# Tuning a minibinder along a strand of a grass LRR domain

The starting design is a 78-residue minibinder that lays its second strand alongside a strand of the target, while its first helix rests against that strand and the neighbouring loops. The target is a disease resistance R13L4/SHOC-2-like LRR domain-containing protein from the grass family, Poaceae.

Target sequence: MATMVNLFSLSIRIKQVTQEILHTHGNLHSLLDLELKSEAADDAVEMLIVCSSRFKSLKIFRLYGPIMGLIFEAGAMPQLEQLSIEIRACQGQSGLAENSDLGIHHLTSLRDLNIWINCGGAQMEEVEMLEAAITNAINLLPNKPKPQFYRENQDNMVTNEAHV

Starting binder: GLNYYEIQPRYIPSPDKGEWLPPVKITKEIFDDILEKYDDGEFKRASDIRDYLKSNGIDVDFEDGPIETPKIRAYEEN

Predicted complex (target, then binder):
Amino acid sequence: MATMVNLFSLSIRIKQVTQEILHTHGNLHSLLDLELKSEAADDAVEMLIVCSSRFKSLKIFRLYGPIMGLIFEAGAMPQLEQLSIEIRACQGQSGLAENSDLGIHHLTSLRDLNIWINCGGAQMEEVEMLEAAITNAINLLPNKPKPQFYRENQDNMVTNEAHV
Amino acid sequence: GLNYYEIQPRYIPSPDKGEWLPPVKITKEIFDDILEKYDDGEFKRASDIRDYLKSNGIDVDFEDGPIETPKIRAYEEN
């Protein structure tokens, strides 16, 4: 498919980002830059999955606000160069250990990664494990982008004694 | 759900400078049509976007030039 140089940026601000938004816009082959902002006051209730072969022309993806989780399938966003996301270090039931790198190792064109880590409710070990998992995923990528981690909400972290 | 839509054209008077014009409110129907027209390759020059907006009652004045990447936004407003 030849993209005609007719590219656009789409920004969506909504109370909760859902899988339907990804589904509706994932076949737009002129979409260059997608920003999704969840304005929910609490955690989102939906795991977001970027399916294989979706967002074929997308170069920039930014996702802000609370989400339950995010996974990139193999072949998702094949031309993505910049990823900016906000994620929680303490994900609980979403099985962070099983999907510890969010599938970022699938993003073969990735050159820039900015991750805001919400440390609230987390132990430092959980934050460090998340950062390590993402760093390991980056090391599998051809361009070996340098991740930029931004820790937030550190005042609300928990200690090992409180974890009992 | 989404209930507010806008497009923000870009004006590029020189290669090293770009200026975002004020955003223009549009309807959901125009929003859907713009996304479709971009995917169909109907916008090849800035004048095509300008002419489309004018045909929908949106008068914007910017110089013709290379195809620009406008910002298209959809919000859920209270």
């Amino acid at each position: 498919m030849a993209t005609m140089v007719n590219l656009f940026s789409l920004s969506i601000r909504i109370k909760q980002v859902t899988q339907e938004i990804l589904h509706t816009h994932g076949n737009l082959h002129s979409l260059l830059d997608l920003e999704l902002k969840s304005e929910a006051a609490d955690d989102a209730v939906e795991m977001l999955i970027v399916c294989s072969s979706r967002f074929k022309s997308l170069k920039i993806f930014r996702l802000y606000g609370p989400i339950m989780g995010l996974i990139f399938e193999a072949g998702a966003m094949p031309q993505l160069e910049q990823l900016s996301i906000e994620i929680r270090a303490c994900q609980g039931q979403s099985g962070l250990a099983e999907n510890s790198d969010l599938g970022i190792h699938h993003l073969t064109s990735l050159r820039d990664l900015n991750i805001w880590i919400n440390c609230g409710g987390a132990q430092m070990e959980e934050v460090e494990m998340l950062e390590a998992a993402i760093t390991n995923a980056i090391n599998l990528l051809p361009n070996k982008p340098k991740p930029q981690f931004y820790r937030e909400n550190q005042d609300n972290m928990v200690t090992n004694e409180a974890h009992v | 759900g989404l209930n507010y839509y806008e497009i923000q054209p870009r004006y590029i008077p020189s290669p090293d400078k770009g200026e975002w014009l004020p955003p223009v409110k549009i309807t959901k129907e125009i929003f859907d049509d713009i996304l479709e027209k971009y995917d169909d390759g109907e916008f090849k020059r800035a004048s095509d976007i300008r002419d489309y907006l004018k045909s929908n009652g949106i008068d914007v004045d910017f110089e013709d030039g290379p195809i620009e990447t406008p910002k298209i936004r959809a919000y859920e407003e209270n």

All structures and effects here come from computation, with no experimental measurement. Each mutant is compared with the parent, the best design up to that point. Target residues are labelled as such, and all others belong to the binder.

## The first helix and the paired strand

What does Y38V/Y75D do?

Prediction: The pair is strongly deleterious, leaving no reliable binding pose. In the parent, helix residue Y38 lies against target N6, L7 and F8, and strand residue Y75 against target R13. Losing either broad ring could be responsible.

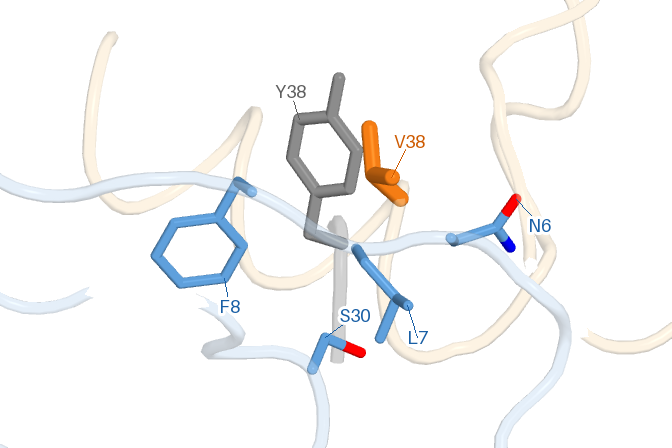
Y38V overlaid on the parent's pose near target N6, L7, F8 and S30, with the old side chain gray, the new one orange and the target blue. Each close-up shows one of several predicted models, with close polar atoms joined by dashes; the discussion ignores those that don't recur across predictions.

How does F43Y/Y75A fare?

Prediction: It is strongly deleterious. Loop position 43 keeps its backbone hydrogen bond to target N6, and A75 still touches target R13, though D39 loses a backbone hydrogen bond to target H29. Alanine offers arginine less surface than tyrosine does, which may contribute.

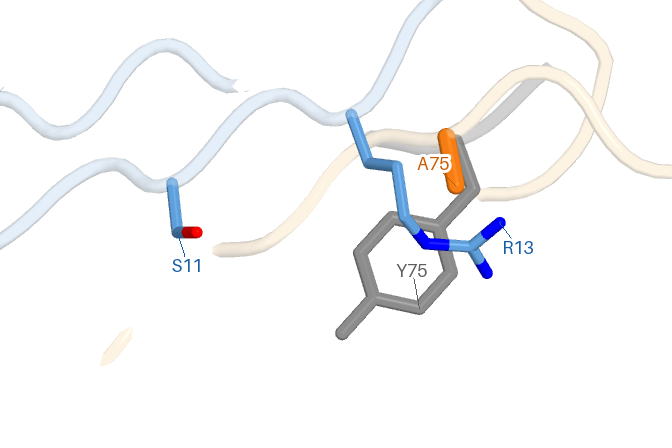
Y75A beside target S11 and R13.

What about D39T/I72V?

Prediction: The effect is strongly deleterious, and the binder's placement becomes uncertain. The parent's D39 hydrogen-bonds from the helix to target H29 and S30, while I72 on the strand covers target F8 and L10. Threonine lacks the carboxylate, and valine has less reach.

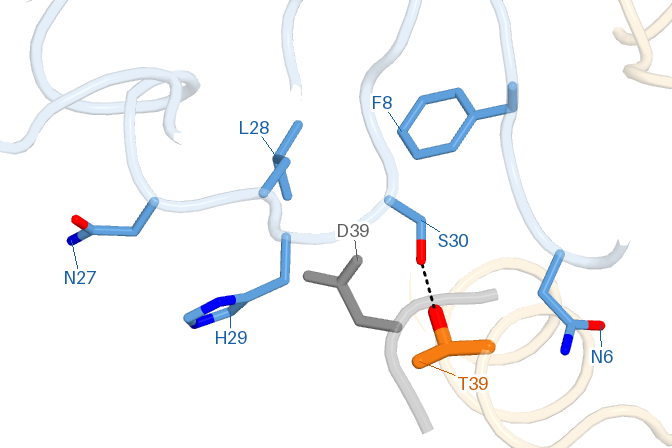
D39T among target F8, L28, H29 and S30.

What follows from L2Y/P70Q?

Prediction: This mutant is deleterious. Near the N-terminus, Y2 keeps leucine's contacts with target I12 and I14 and adds a hydrogen bond to target H25. Q70 touches target F8 but loses proline's backbone bond to target S9. The binder shifts and the salt bridge from E77 to target R13 disappears, so disturbed strand pairing may outweigh the gains.

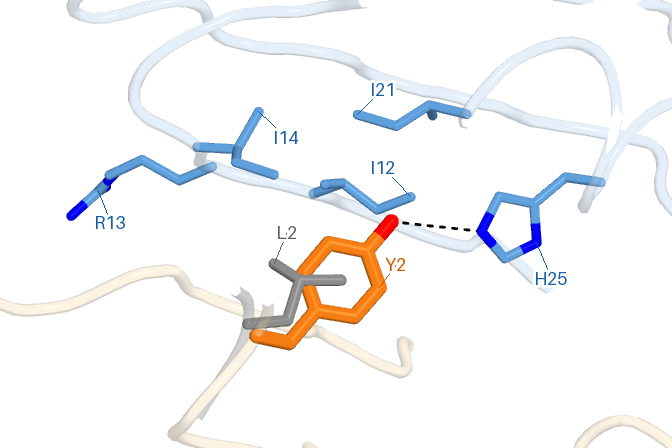
L2Y near target I12, I14 and H25.

How does the strand respond to P70T/I72S?

Prediction: The substitutions are strongly deleterious, with no convincing complex. Both positions pair with the target backbone in the parent. Small polar side chains would leave target F8 and L10 less covered, a plausible cause.

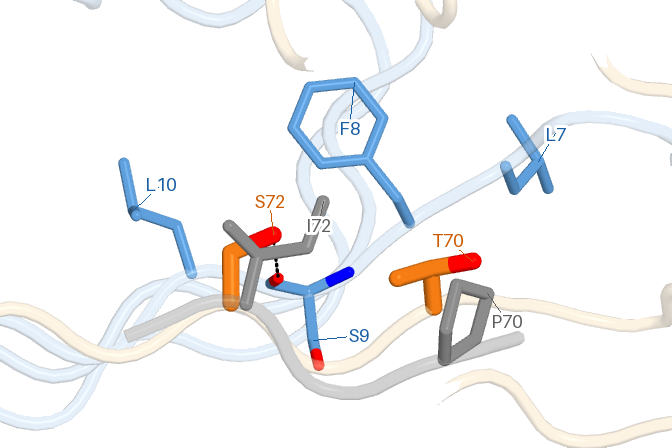
P70T and I72S opposite target F8, S9 and L10.

## The strand's far end and the loops

What is the effect of F43Y/E76D?

Prediction: It is strongly deleterious, and no dependable pose emerges. E76 ordinarily pairs with target R13, packs against target I14 and K15, and hydrogen-bonds to the latter's backbone. Aspartate may be too short for this, but F43Y has now appeared in two poor mutants and could share the blame.

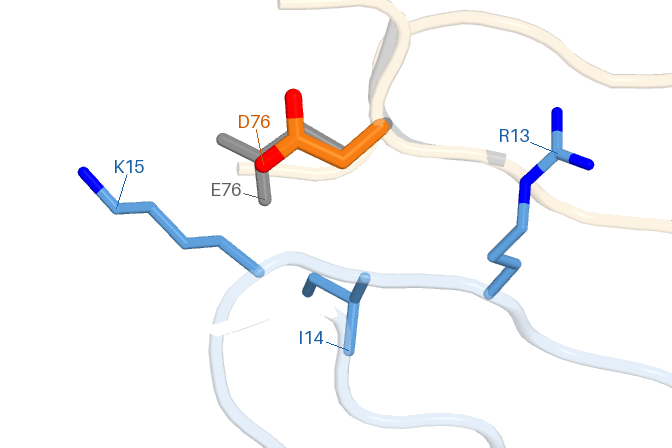
E76D beside target R13, I14 and K15.

Where does E42T/Y75Q leave the design?

Prediction: The outcome is deleterious. Loop position 42 has no consistent target contact either way. Q75 still lies against target R13 and adds a hydrogen bond to it, but E77 loses its salt bridge there. That arginine may prefer an aromatic face to another polar partner.

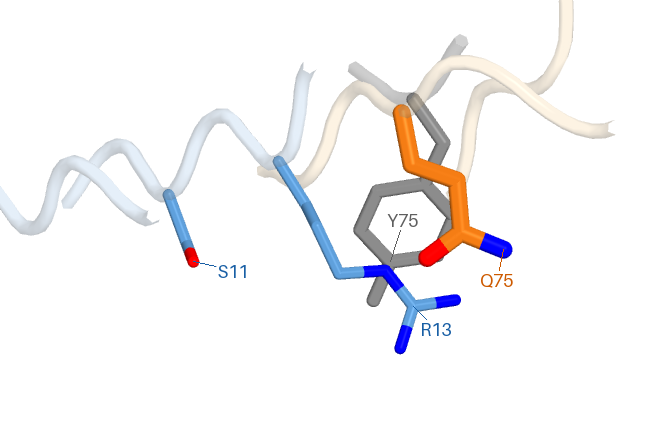
Q75 replacing Y75 next to target S11 and R13.

What happens with L35F/I67L?

Prediction: Together they are strongly deleterious. On the helix, F35 extends leucine's contact with target F8 to target L10 and L28, while loop residue 67 only grazes the target. D39 loses its backbone bond to target H29, and E77 its salt bridge. The larger ring may crowd the interface.

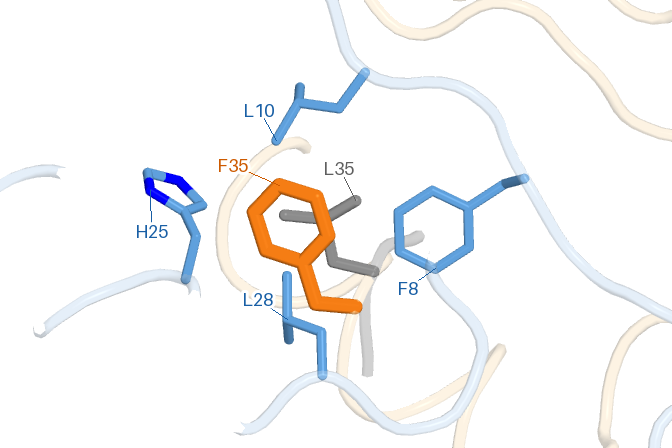
L35F among target F8, L10, H25 and L28.

## Around the target's phenylalanine

How does the helix take Y38R/D39A?

Prediction: The change is strongly deleterious, with no trustworthy docking. Arginine replaces the ring over target F8 with a flexible, charged chain, and alanine cannot make aspartate's side-chain bonds to target H29 and S30.

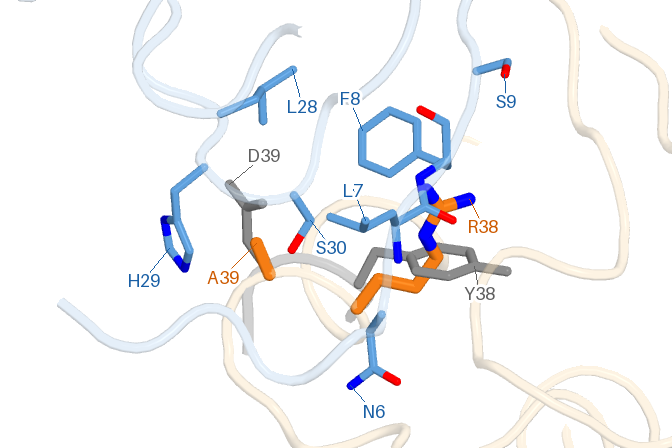
Y38R and D39A overlaid on the parent's pose near target F8, H29 and S30.

What comes of I67L/I72L?

Prediction: This pair is beneficial and becomes the parent. L67 now packs against target N6, where isoleucine only brushed target V5. L72 keeps target F8 and the backbone bonds to target S9 and S11, but gives up target L10, and D39 loses its backbone bond to target H29. Leucine's shape may fit better, although the contacts do not clearly explain the gain or assign it to one substitution.

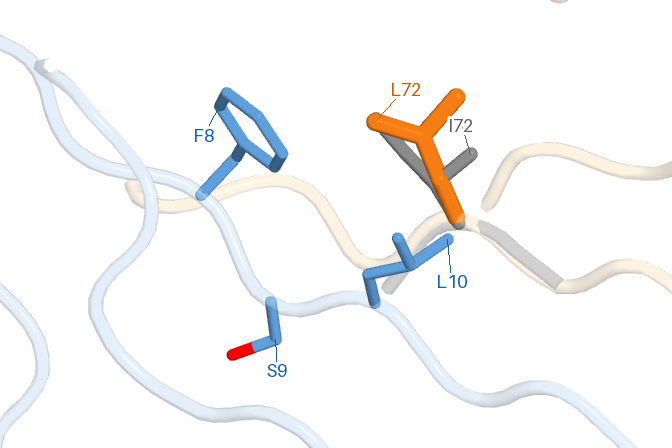
I72L opposite target F8, S9 and L10.

What does F31W/D39S do to this parent?

Prediction: It is strongly deleterious, and the pose can no longer be trusted. Tryptophan may be too bulky where helix residue F31 meets target L10. Serine can hydrogen-bond, but lacks aspartate's charge and reach toward target H29 and S30.

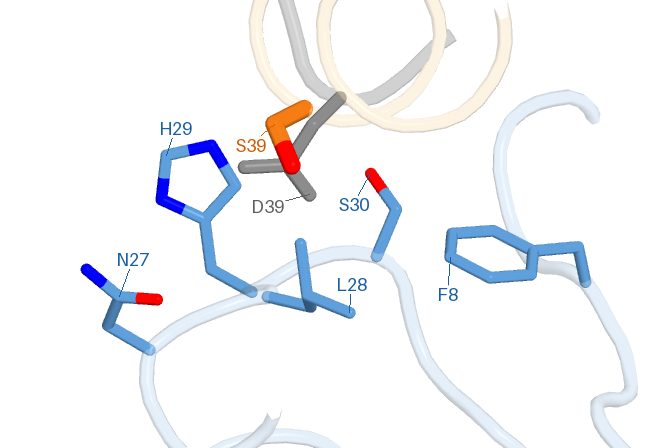
D39S near target L28, H29 and S30.

And L2I/D39Y?

Prediction: The result is strongly deleterious, without a well-defined complex. Isoleucine keeps position 2 hydrophobic for target I12 and I14. The more drastic substitution, and likelier cause, puts a large ring where aspartate bonds to the target loop.

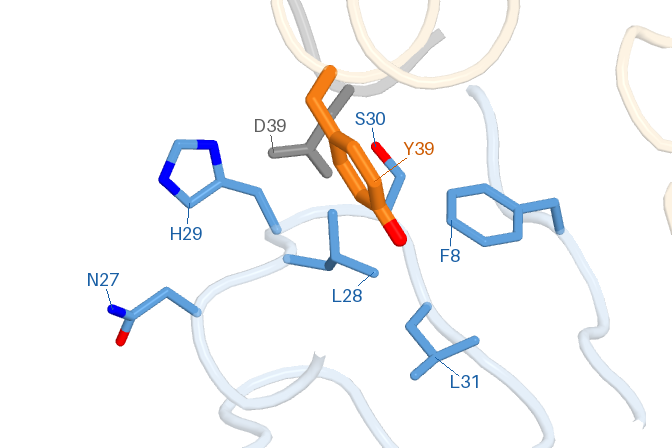
D39Y overlaid on the parent's pose beside target L28, H29, S30 and L31.

How does P70F/L72V compare?

Prediction: The mutant is strongly deleterious. Both positions keep their backbone pairing, and F70 touches target F8 as proline does in the parent. V72 trades target F8 for target L10, and T69 also loses target F8. Thinner packing around that ring may be the cost.

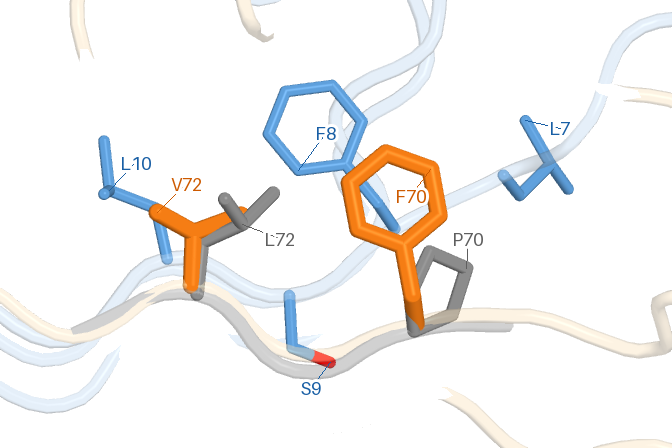
P70F and L72V facing target F8, S9 and L10.

What is the outcome of V24T/P70I?

Prediction: The combination is beneficial and is carried forward as the parent. Loop position 24 has no lasting target contact before or after. I70 retains the packing on target F8 and backbone bond to target S9, and K71 gains contact with target S9. F43 and L67 lose contacts with target N6, and Y38 its packing on target L7. Isoleucine favors strands more than proline does, which may help, but V24T could also contribute.

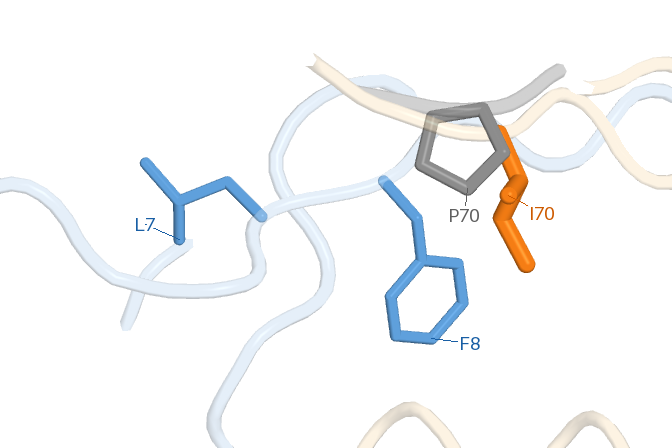
P70I beside target L7 and F8.

## The edges of the interface

What does L2F/Y38L bring?

Prediction: It is strongly deleterious. F2 adds target I21 to its contacts with target I12 and I14. L38 keeps target F8 but loses tyrosine's packing on target N6 and hydrogen bond to the target L7 backbone. D39, T69 and I70 also lose contacts, suggesting that the tyrosine supports its neighbours.

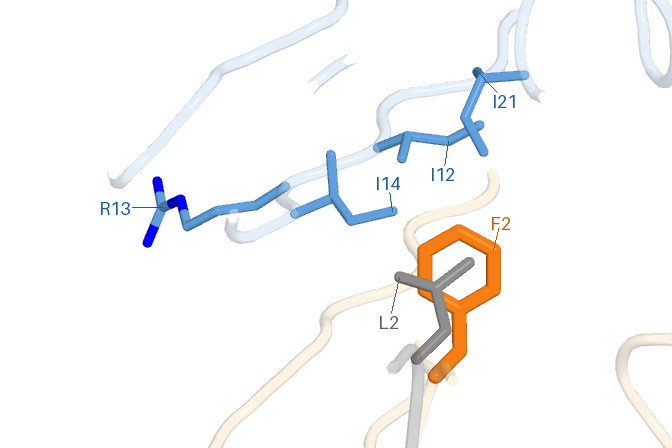
L2F near target I12, I14 and I21.

Does G41S/E68G matter?

Prediction: Its effect is deleterious. Loop position 41 and strand position 68 only skim the target in either design, yet the binder shifts and L2 loses target I12 and I14. Moving a glycine from loop to strand may alter the backbone's preferred shape.

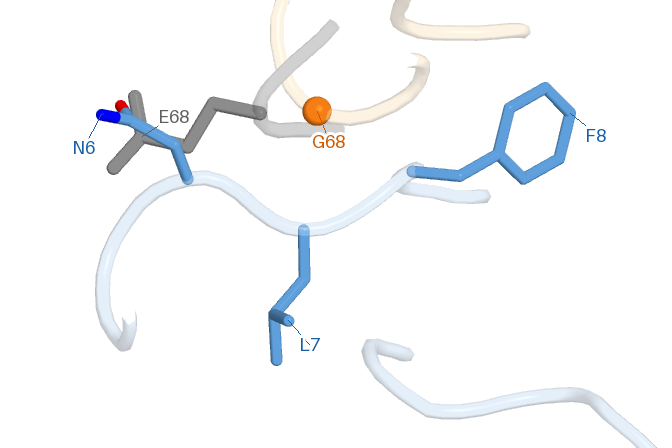
E68G near target N6, L7 and F8, with the parent overlaid on the mutant's pose.

What happens with Y38H/D39L?

Prediction: These substitutions are strongly deleterious, yielding no credible pose. Histidine is probably too short to reproduce tyrosine's bond to target L7. Leucine resembles aspartate in shape, but its side chain cannot hydrogen-bond to target H29 or S30.

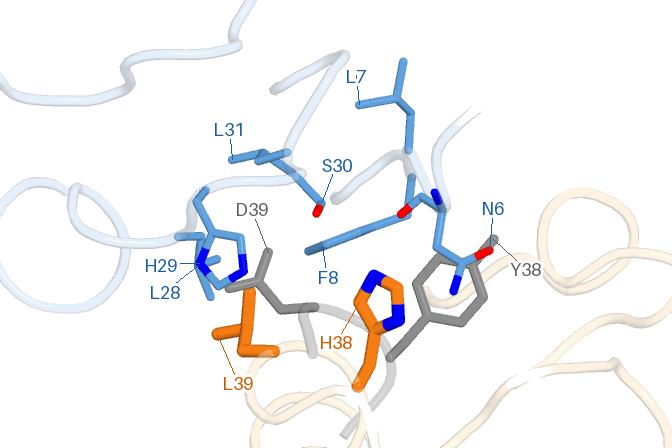
Y38H and D39L overlaid on the parent's pose near target L7, F8, H29 and S30.

## What this target wants

The best design carries V24T/I67L/P70I/I72L. It is predicted to be much better than the start, with a confidently modelled interface.

Final binder: GLNYYEIQPRYIPSPDKGEWLPPTKITKEIFDDILEKYDDGEFKRASDIRDYLKSNGIDVDFEDGPLETIKLRAYEEN

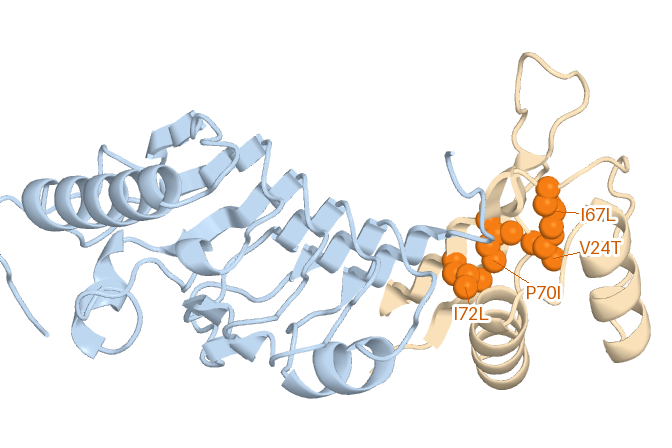
The final complex, with the target pale blue, the binder pale orange and the substituted side chains as orange spheres.

The predictions favor a strand whose positions 70, 72, 74 and 76 pair with the backbone of target S9, S11 and R13. Aliphatic I70 and L72 join L35 and Y38 around target F8, while F31 covers target L10 and L2 meets target I12 and I14. Tyrosine is favored at 75 against target R13, and glutamate at 76 reaching target K15.

On the helix, the predictions favor keeping Y38 for its ring and hydroxyl, and D39 for its bonds to target H29 and S30. Every mutant replacing D39 loses a reliable pose.

They argue against polar residues at 70, valine or serine at 72, and larger side chains at 31 or 35. Added contacts alone do not ensure a better design. Since all substitutions come in pairs, these preferences for single positions remain inferences.